# Fitting a helical minibinder to a BAG domain protein

A tryptophan, the only one in its chain, was the landmark of the mostly helical surface studied here. The target was a BAG domain-containing protein from Capitella teleta, and the binder was a minibinder of 75 residues. All structures and binding outcomes below were computed, not measured.

Target sequence: MDSFNDSGYFPGNEDLCVDLEGRLVELEEKASKVKHALQLVKGMITTIEREVEQDEGRSSSKEKWIASVERLAKVYFKRNQLQTARDQVLEEIQEVYTELDNITE

Starting binder: MEEELEELYDEAIKILKNASGKEAAKFRIEIARLAAELKLAEKNGASKEEIEKLQEEFEKILQEAIKKFLDEDKQ

In silico complex, binder last:
Amino acid sequence: MDSFNDSGYFPGNEDLCVDLEGRLVELEEKASKVKHALQLVKGMITTIEREVEQDEGRSSSKEKWIASVERLAKVYFKRNQLQTARDQVLEEIQEVYTELDNITE
Amino acid sequence: MEEELEELYDEAIKILKNASGKEAAKFRIEIARLAAELKLAEKNGASKEEIEKLQEEFEKILQEAIKKFLDEDKQ
Repeated sequence: MDSFNDSGYFPGNEDLCVDLEGRLVELEEKASKVKHALQLVKGMITTIEREVEQDEGRSSSKEKWIASVERLAKVYFKRNQLQTARDQVLEEIQEVYTELDNITE
Repeated sequence: MEEELEELYDEAIKILKNASGKEAAKFRIEIARLAAELKLAEKNGASKEEIEKLQEEFEKILQEAIKKFLDEDKQ
């Protein structure tokens, strides 16, 4: 017995709609994971920036100053990577919605 | 990183490592942010124009930091 997909408005396109909807679920799960990781990294940034501000830029050596900058840069780099990944996933989601719109009436 | 930009970074570090206060902390944060943006752009294969714009922004903030705190060292 075949199950009929509610988003399949036209029987001739039901297999493609099911495939696209499955891909959408996967993309939305990925977006949720990236959003969660991004929230965690943004929290880390807030904490580290506050520590730097409380230290008021004090460093006793060039090496410690460089290490402090590198610590911040690593967290900013991770945030930027996650933002790029989220933008890419959101673009893919939009493409799937566009394709679904094109085959449904 | 270009050799000229590395020399400017080294000069900024010499001045900033002895500076204190909220503005010195702000420059440390800004320098870290731009360094991360430049590294990501290079890793992702950004256009030459985009990388050069980020390098110019990085150079500008380093020059501002040097100018701001070099006068404090003239005591």

Each design was compared with the reference, meaning the best design up to that point. The first reference was the starting binder, which could not be placed reliably on the target.

## The binder's loop and second helix

The first design carried G21K, in a binder loop with no established contacts. The resulting binder was predicted to hold the target more loosely than the reference. Its placement was also uncertain, so contacts could not explain the loss.

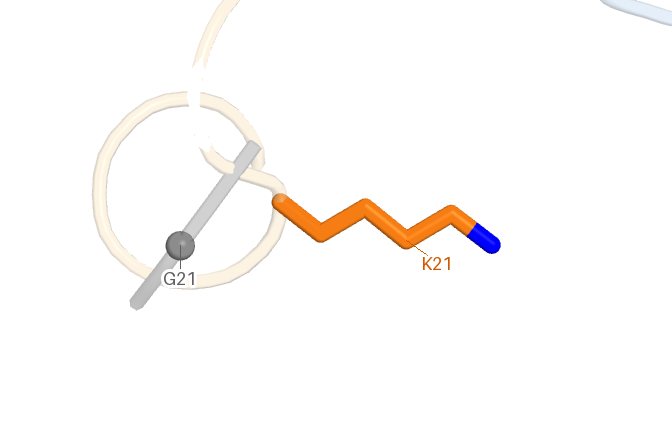
G21K, with the old side chain gray and the new one orange; target residues, blue in other close-ups, were too distant to draw. Each close-up shows one of several predicted models, with close polar atoms joined by dashes; the text counts only contacts that most of the models share.

R28Y replaced an arginine in the binder's second helix, likewise without known partners. Introducing it lowered the predicted affinity. No dependable pose emerged to suggest why.

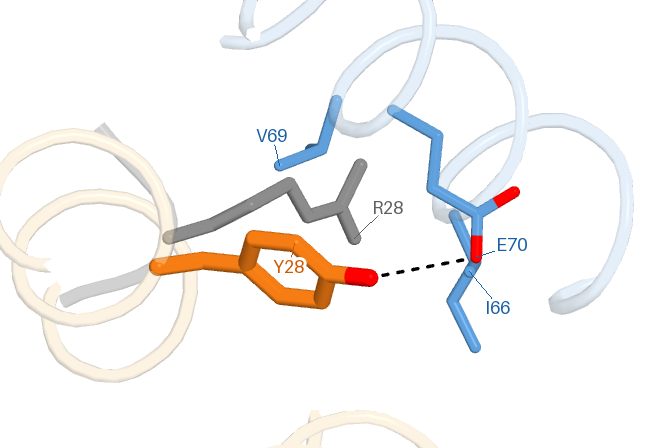
R28Y with target Ile66, Val69 and Glu70.

E6F/E23V/L40H changed one residue in the binder's first helix and two in its second, none with defined contacts. The combination improved predicted binding and became the reference. Binder His40 lay against target Phe77, Asn80 and Gln81 and hydrogen-bonded to Thr84, while binder Phe6 and Val23 found no consistent partner. Histidine offers both a flat ring and polar nitrogens, which plausibly suited this mixed patch, but no design separated the three edits.

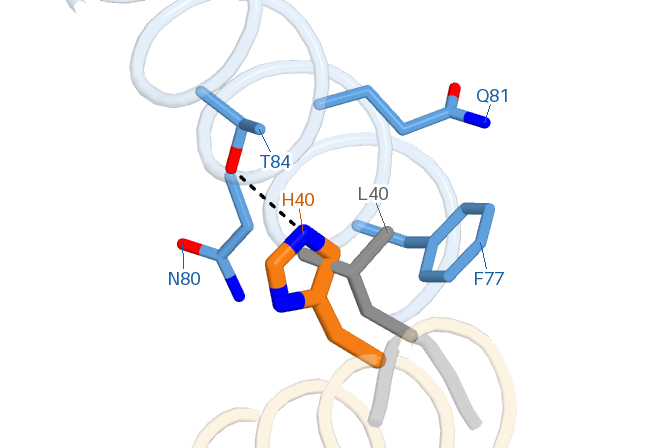
L40H with target Phe77, Asn80, Gln81 and Thr84.

## Around target Val52 and Trp65

R28Y was evaluated again, now that binder Arg28 rested on target Val52, Trp65 and Val69 and formed a salt bridge with Asp55. The result was a looser predicted binder than the reference. It had no settled pose, perhaps because a rigid ring fitted poorly where a flexible chain could bend.

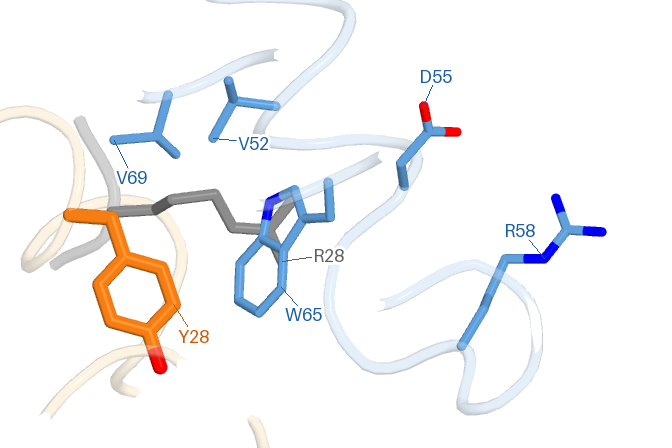
R28Y with target Val52, Asp55, Arg58, Trp65 and Val69.

I29E altered a second-helix isoleucine that touched target Glu49, Val52, Glu53 and Leu72. Introducing it sharply lowered the computed affinity, and the pose became uncertain. The likely cost was twofold: lost hydrophobic packing, and a negative charge placed beside two target glutamates.

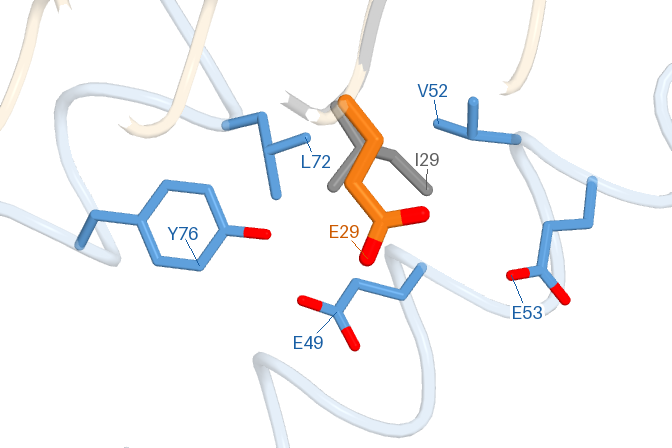
I29E with target Glu49, Val52, Glu53, Leu72 and Tyr76.

Y9W enlarged a first-helix aromatic residue that only grazed target Val69. The edit improved modelled binding and was carried forward. Binder Trp9 now lay against target Trp65, as did binder Ile31, suggesting that the broader indole ring helped extend the nonpolar contact.

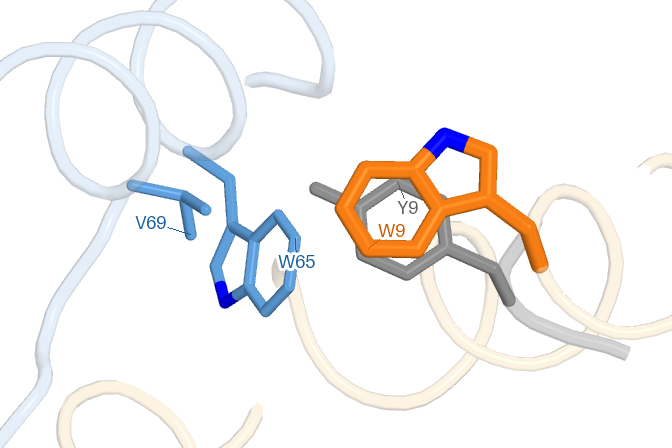
Y9W with target Trp65 and Val69.

## Along the target helix from Lys62 to Phe77

I13T/R28N/A36Y changed three interface residues. Binder Ile13 had touched target Lys62, Trp65 and Ile66, and binder Ala36 had met target Ala73, Tyr76 and Phe77. In this reference, binder Arg28 lay along target Gly57, Trp65, Ser68 and Val69, hydrogen-bonding to Ser59, Ser68 and the backbone of Gly57 and Arg58. The resulting binder was predicted to be far looser. It lacked a reliable pose, and no single edit could be blamed.

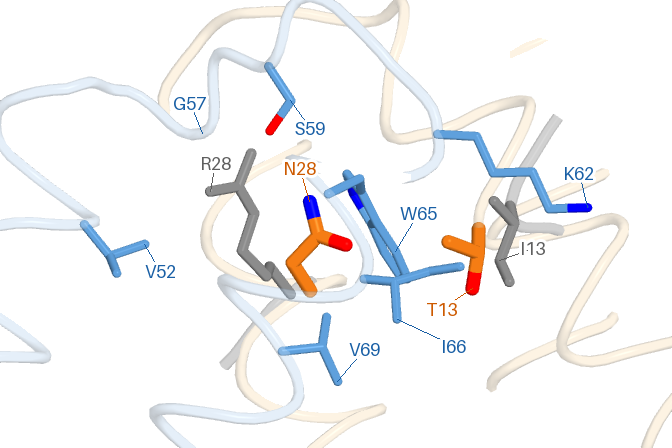
R28N and I13T with target residues including Gly57, Ser59, Lys62, Trp65 and Ile66.

A36M lengthened only the binder alanine facing target Ala73, Tyr76 and Phe77. Introducing it greatly reduced the expected affinity. The binder adopted a different pose, with its Met36 on target Val52, Trp65 and Val69. The original arrangement probably had no room for a long side chain.

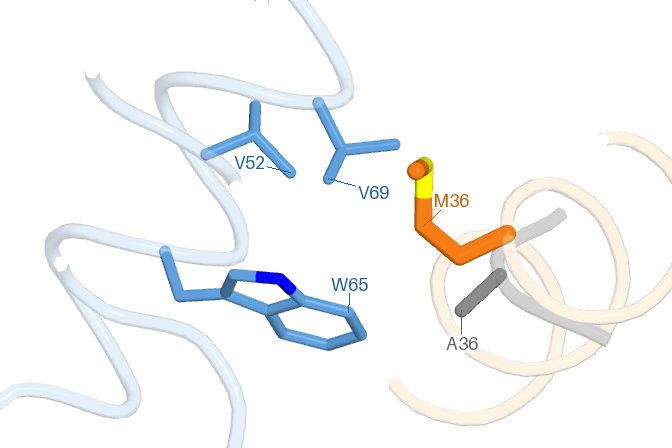
A36M with target Val52, Trp65 and Val69.

## The loop at target Glu56

In K17E/G21L/K39A, the binder gave up Lys17, which touched target Ser61, Lys62 and Trp65, and its Lys39, which touched target Phe77. It also lost Gly21, whose backbone hydrogen-bonded to that of target Glu56. Together the edits severely impaired predicted binding. No clear pose remained, and their separate effects were unresolved.

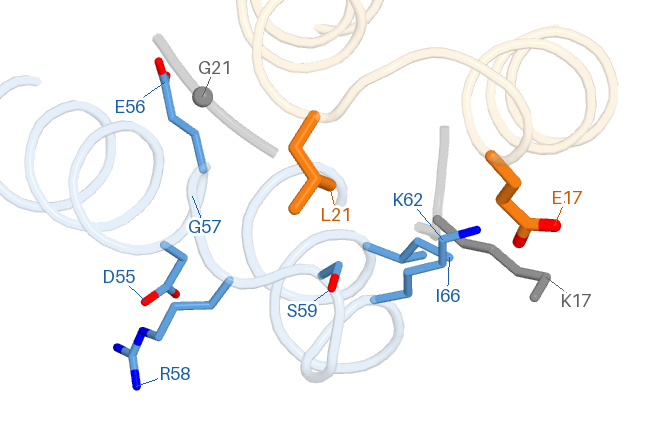
K17E and G21L with target residues including Glu56, Gly57, Lys62 and Ile66.

Next it was G21E alone that was evaluated, at the same backbone link to target Glu56. The binder came out far looser in the prediction and could not be placed with confidence. Glycine permits backbone angles that other residues disfavor, which could explain why positive, nonpolar and negative replacements all appeared in poorer designs. Repulsion from target Glu56 may have added to this loss.

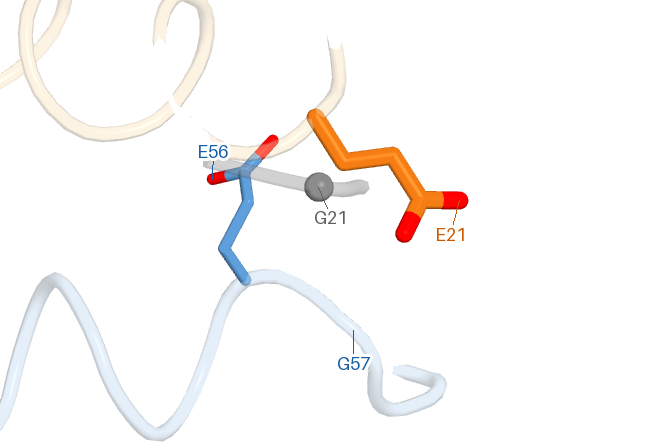
G21E with target Glu56 and Gly57.

## The surface around target Ala73

A32G removed a binder methyl group nestled among target Val69, Leu72, Ala73 and Tyr76. Introducing glycine lowered the predicted affinity steeply and left the pose undefined. The methyl probably filled a small hollow, and glycine may also have destabilized the second helix.

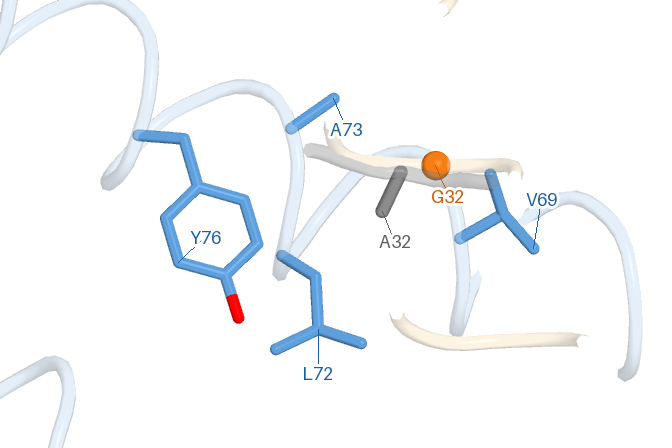
A32G with target Val69, Leu72, Ala73 and Tyr76.

A36H put a ring one helical turn farther along, where the binder's alanine met target Ala73, Tyr76 and Phe77. It badly impaired computed binding, and no trustworthy pose was found. Like methionine, and possibly tyrosine, histidine seemed too large for this close approach.

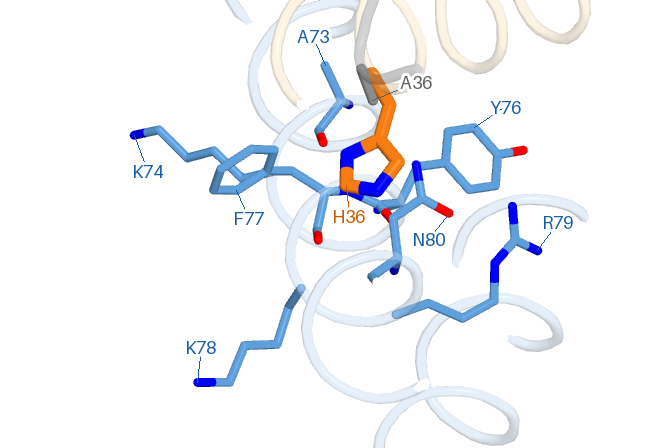
A36H with target residues including Ala73, Tyr76, Phe77 and Asn80.

## The binder's first helix and the loop's flanks

I13W was evaluated at the binder isoleucine lying on target Lys62, Trp65 and Ile66. The prediction was a much looser binder than the reference. Its placement was unresolved, and the indole may have been too bulky for the space.

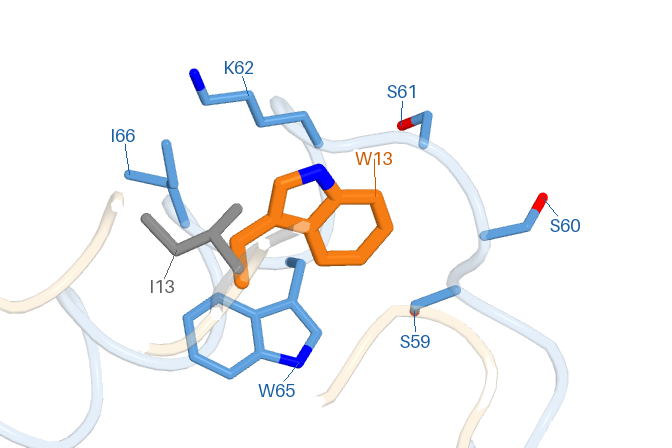
I13W with target residues including Ser61, Lys62, Trp65 and Ile66.

I13Y offered a smaller aromatic ring in place of the same isoleucine, facing the same three target residues. Introducing it also cut the modelled affinity heavily, again without a reliable pose. This suggested that shape mattered here, beyond simply supplying nonpolar surface.

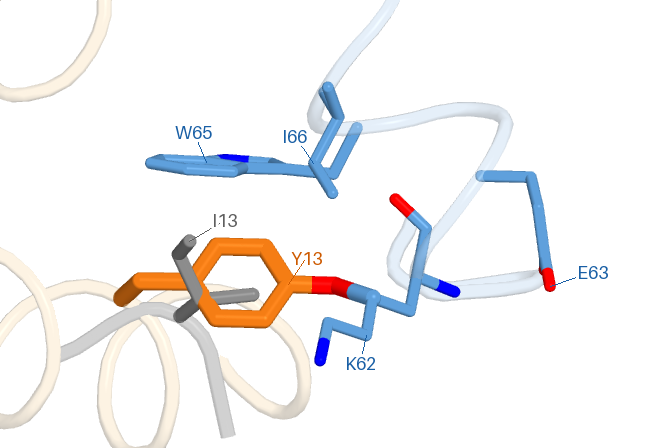
I13Y with target Lys62, Glu63, Trp65 and Ile66.

A25I enlarged an alanine early in the binder's second helix, next to target Val52 and Glu56. It strongly impaired predicted binding. The pose was no longer clear, possibly because the branched side chain held the two surfaces apart.

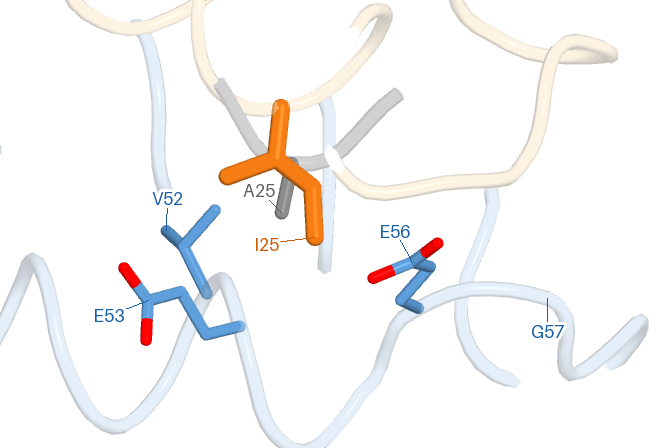
A25I with target Val52, Glu53, Glu56 and Gly57.

L16V/A19W/K39M was evaluated next. Binder Leu16 had rested on target Trp65, binder Ala19 in the loop had brushed target Gly57 and Arg58, and binder Lys39 had met target Phe77. The design was expected to bind far more loosely, and it had no dependable placement. Valine's weaker helix preference or crowding by tryptophan could have contributed, but neither was tested alone.

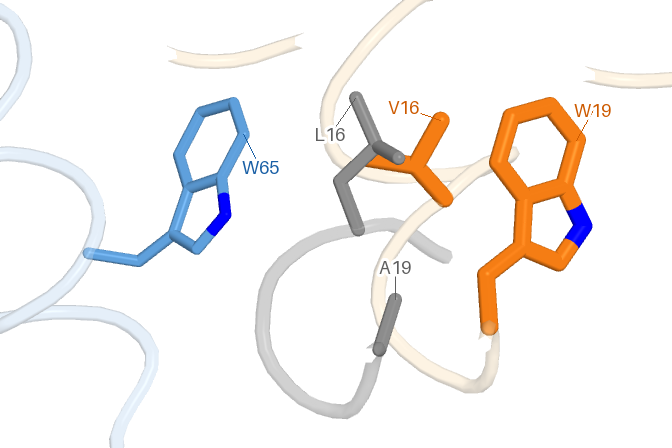
L16V and A19W with target Trp65.

## Contacts with target Trp65, Phe77 and Ile66

R28A shortened the binder arginine that stretched across target Trp65, Ser68 and Val69 and hydrogen-bonded to the segment from Gly57 to Ser59. Introducing it raised the predicted affinity greatly, and this design became the reference. Binder Ala28 kept contact with target Trp65 and Val69 while the first helix changed partners. Binder Trp9 moved from target Trp65 to Glu70, binder Leu16 gained a backbone hydrogen bond to target Lys62, and binder Lys17 reached target Ile66. Binder Ile13 lost its contacts with target Lys62 and Trp65.

A small, helix-favoring residue probably let the helices settle together, outweighing the lost hydrogen bonds. That reading fitted the losses with bulky tyrosine, while asparagine had been tried only alongside other edits.

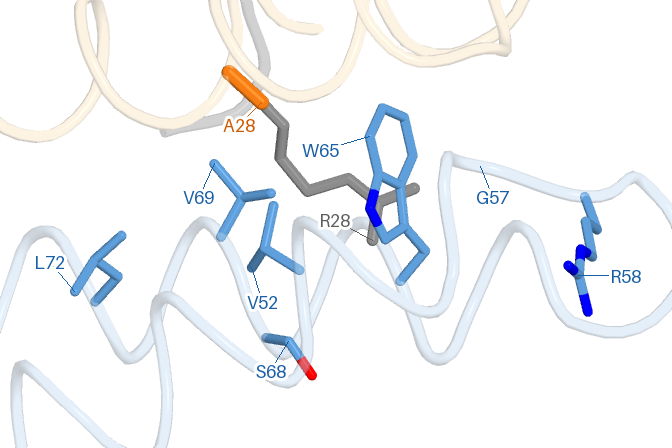
R28A with target residues including Gly57, Arg58, Trp65, Ser68 and Val69.

K39A trimmed the second-helix lysine lying against target Phe77. It left predicted binding about where it was, and the edit was not kept. Binder Ala39 still touched that ring, so the lysine's charge and length appeared dispensable in this reference.

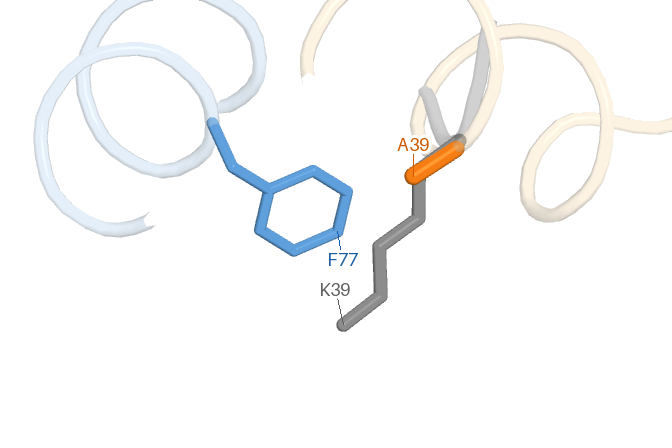
K39A with target Phe77.

I13A was evaluated where the binder's isoleucine now touched only target Ile66. The resulting binder was computed to be far looser than the reference. Its Ala13 scarcely reached target Ile66, and although binder Trp9 gained target Val69, binder Ser20 lost target Gly57. Alanine seemed too short where the aromatic rings had seemed too large.

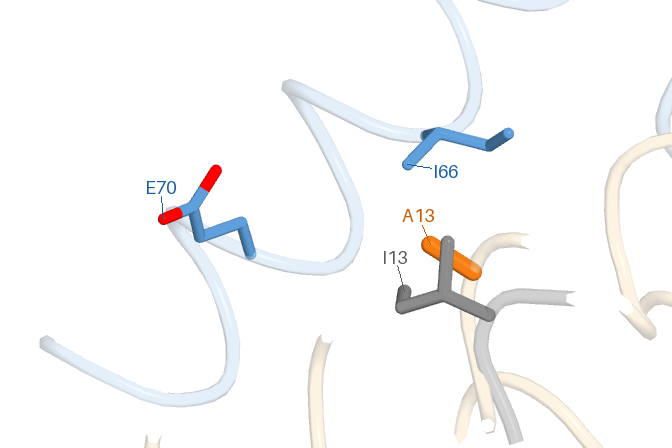
I13A with target Ile66 and Glu70.

## The interface as a whole

The best design overall carried E6F/Y9W/E23V/R28A/L40H. It was predicted to bind far better than the starting binder, through a confidently modelled interface.

Final binder: MEEELFELWDEAIKILKNASGKVAAKFAIEIARLAAELKHAEKNGASKEEIEKLQEEFEKILQEAIKKFLDEDKQ

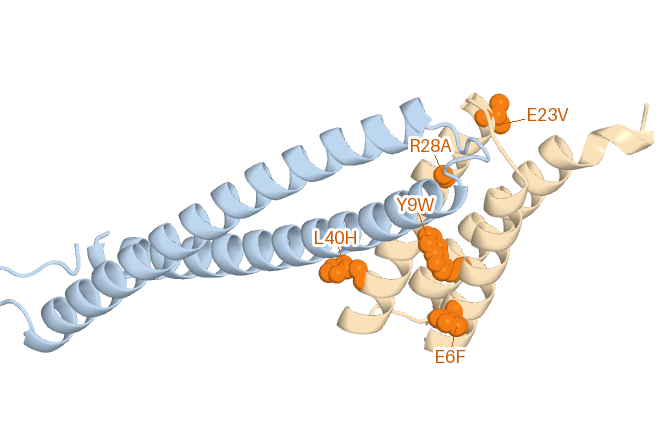
The final complex, with the target pale blue, the binder pale orange and side chains that differ from the start as orange spheres.

The predictions favored a binder whose second helix presented alanines at positions 25, 28, 32 and 36 to a largely nonpolar target strip formed by Val52, Trp65, Val69, Leu72, Ala73, Tyr76 and Phe77. Beside them, they favored medium-sized aliphatic side chains: binder Ile29 against target Val52 and Leu72, and binder Ile13 against target Ile66. Binder Leu16 also covered target Trp65 and Val69, although it was never edited alone.

At the edges, the preferred binder had tryptophan at position 9 and glycine at 21 for the backbone link to target Glu56. Its histidine at 40 combined ring packing with hydrogen bonds to target Asn80 and Thr84, though its benefit was never isolated, and position 39 accepted either lysine or alanine. The changes to avoid in the binder, according to the predictions, were added bulk at 25, 28 or 36, glycine at 32, a negative charge at 29, an aromatic or very small residue at 13, and replacement of the loop glycine at 21.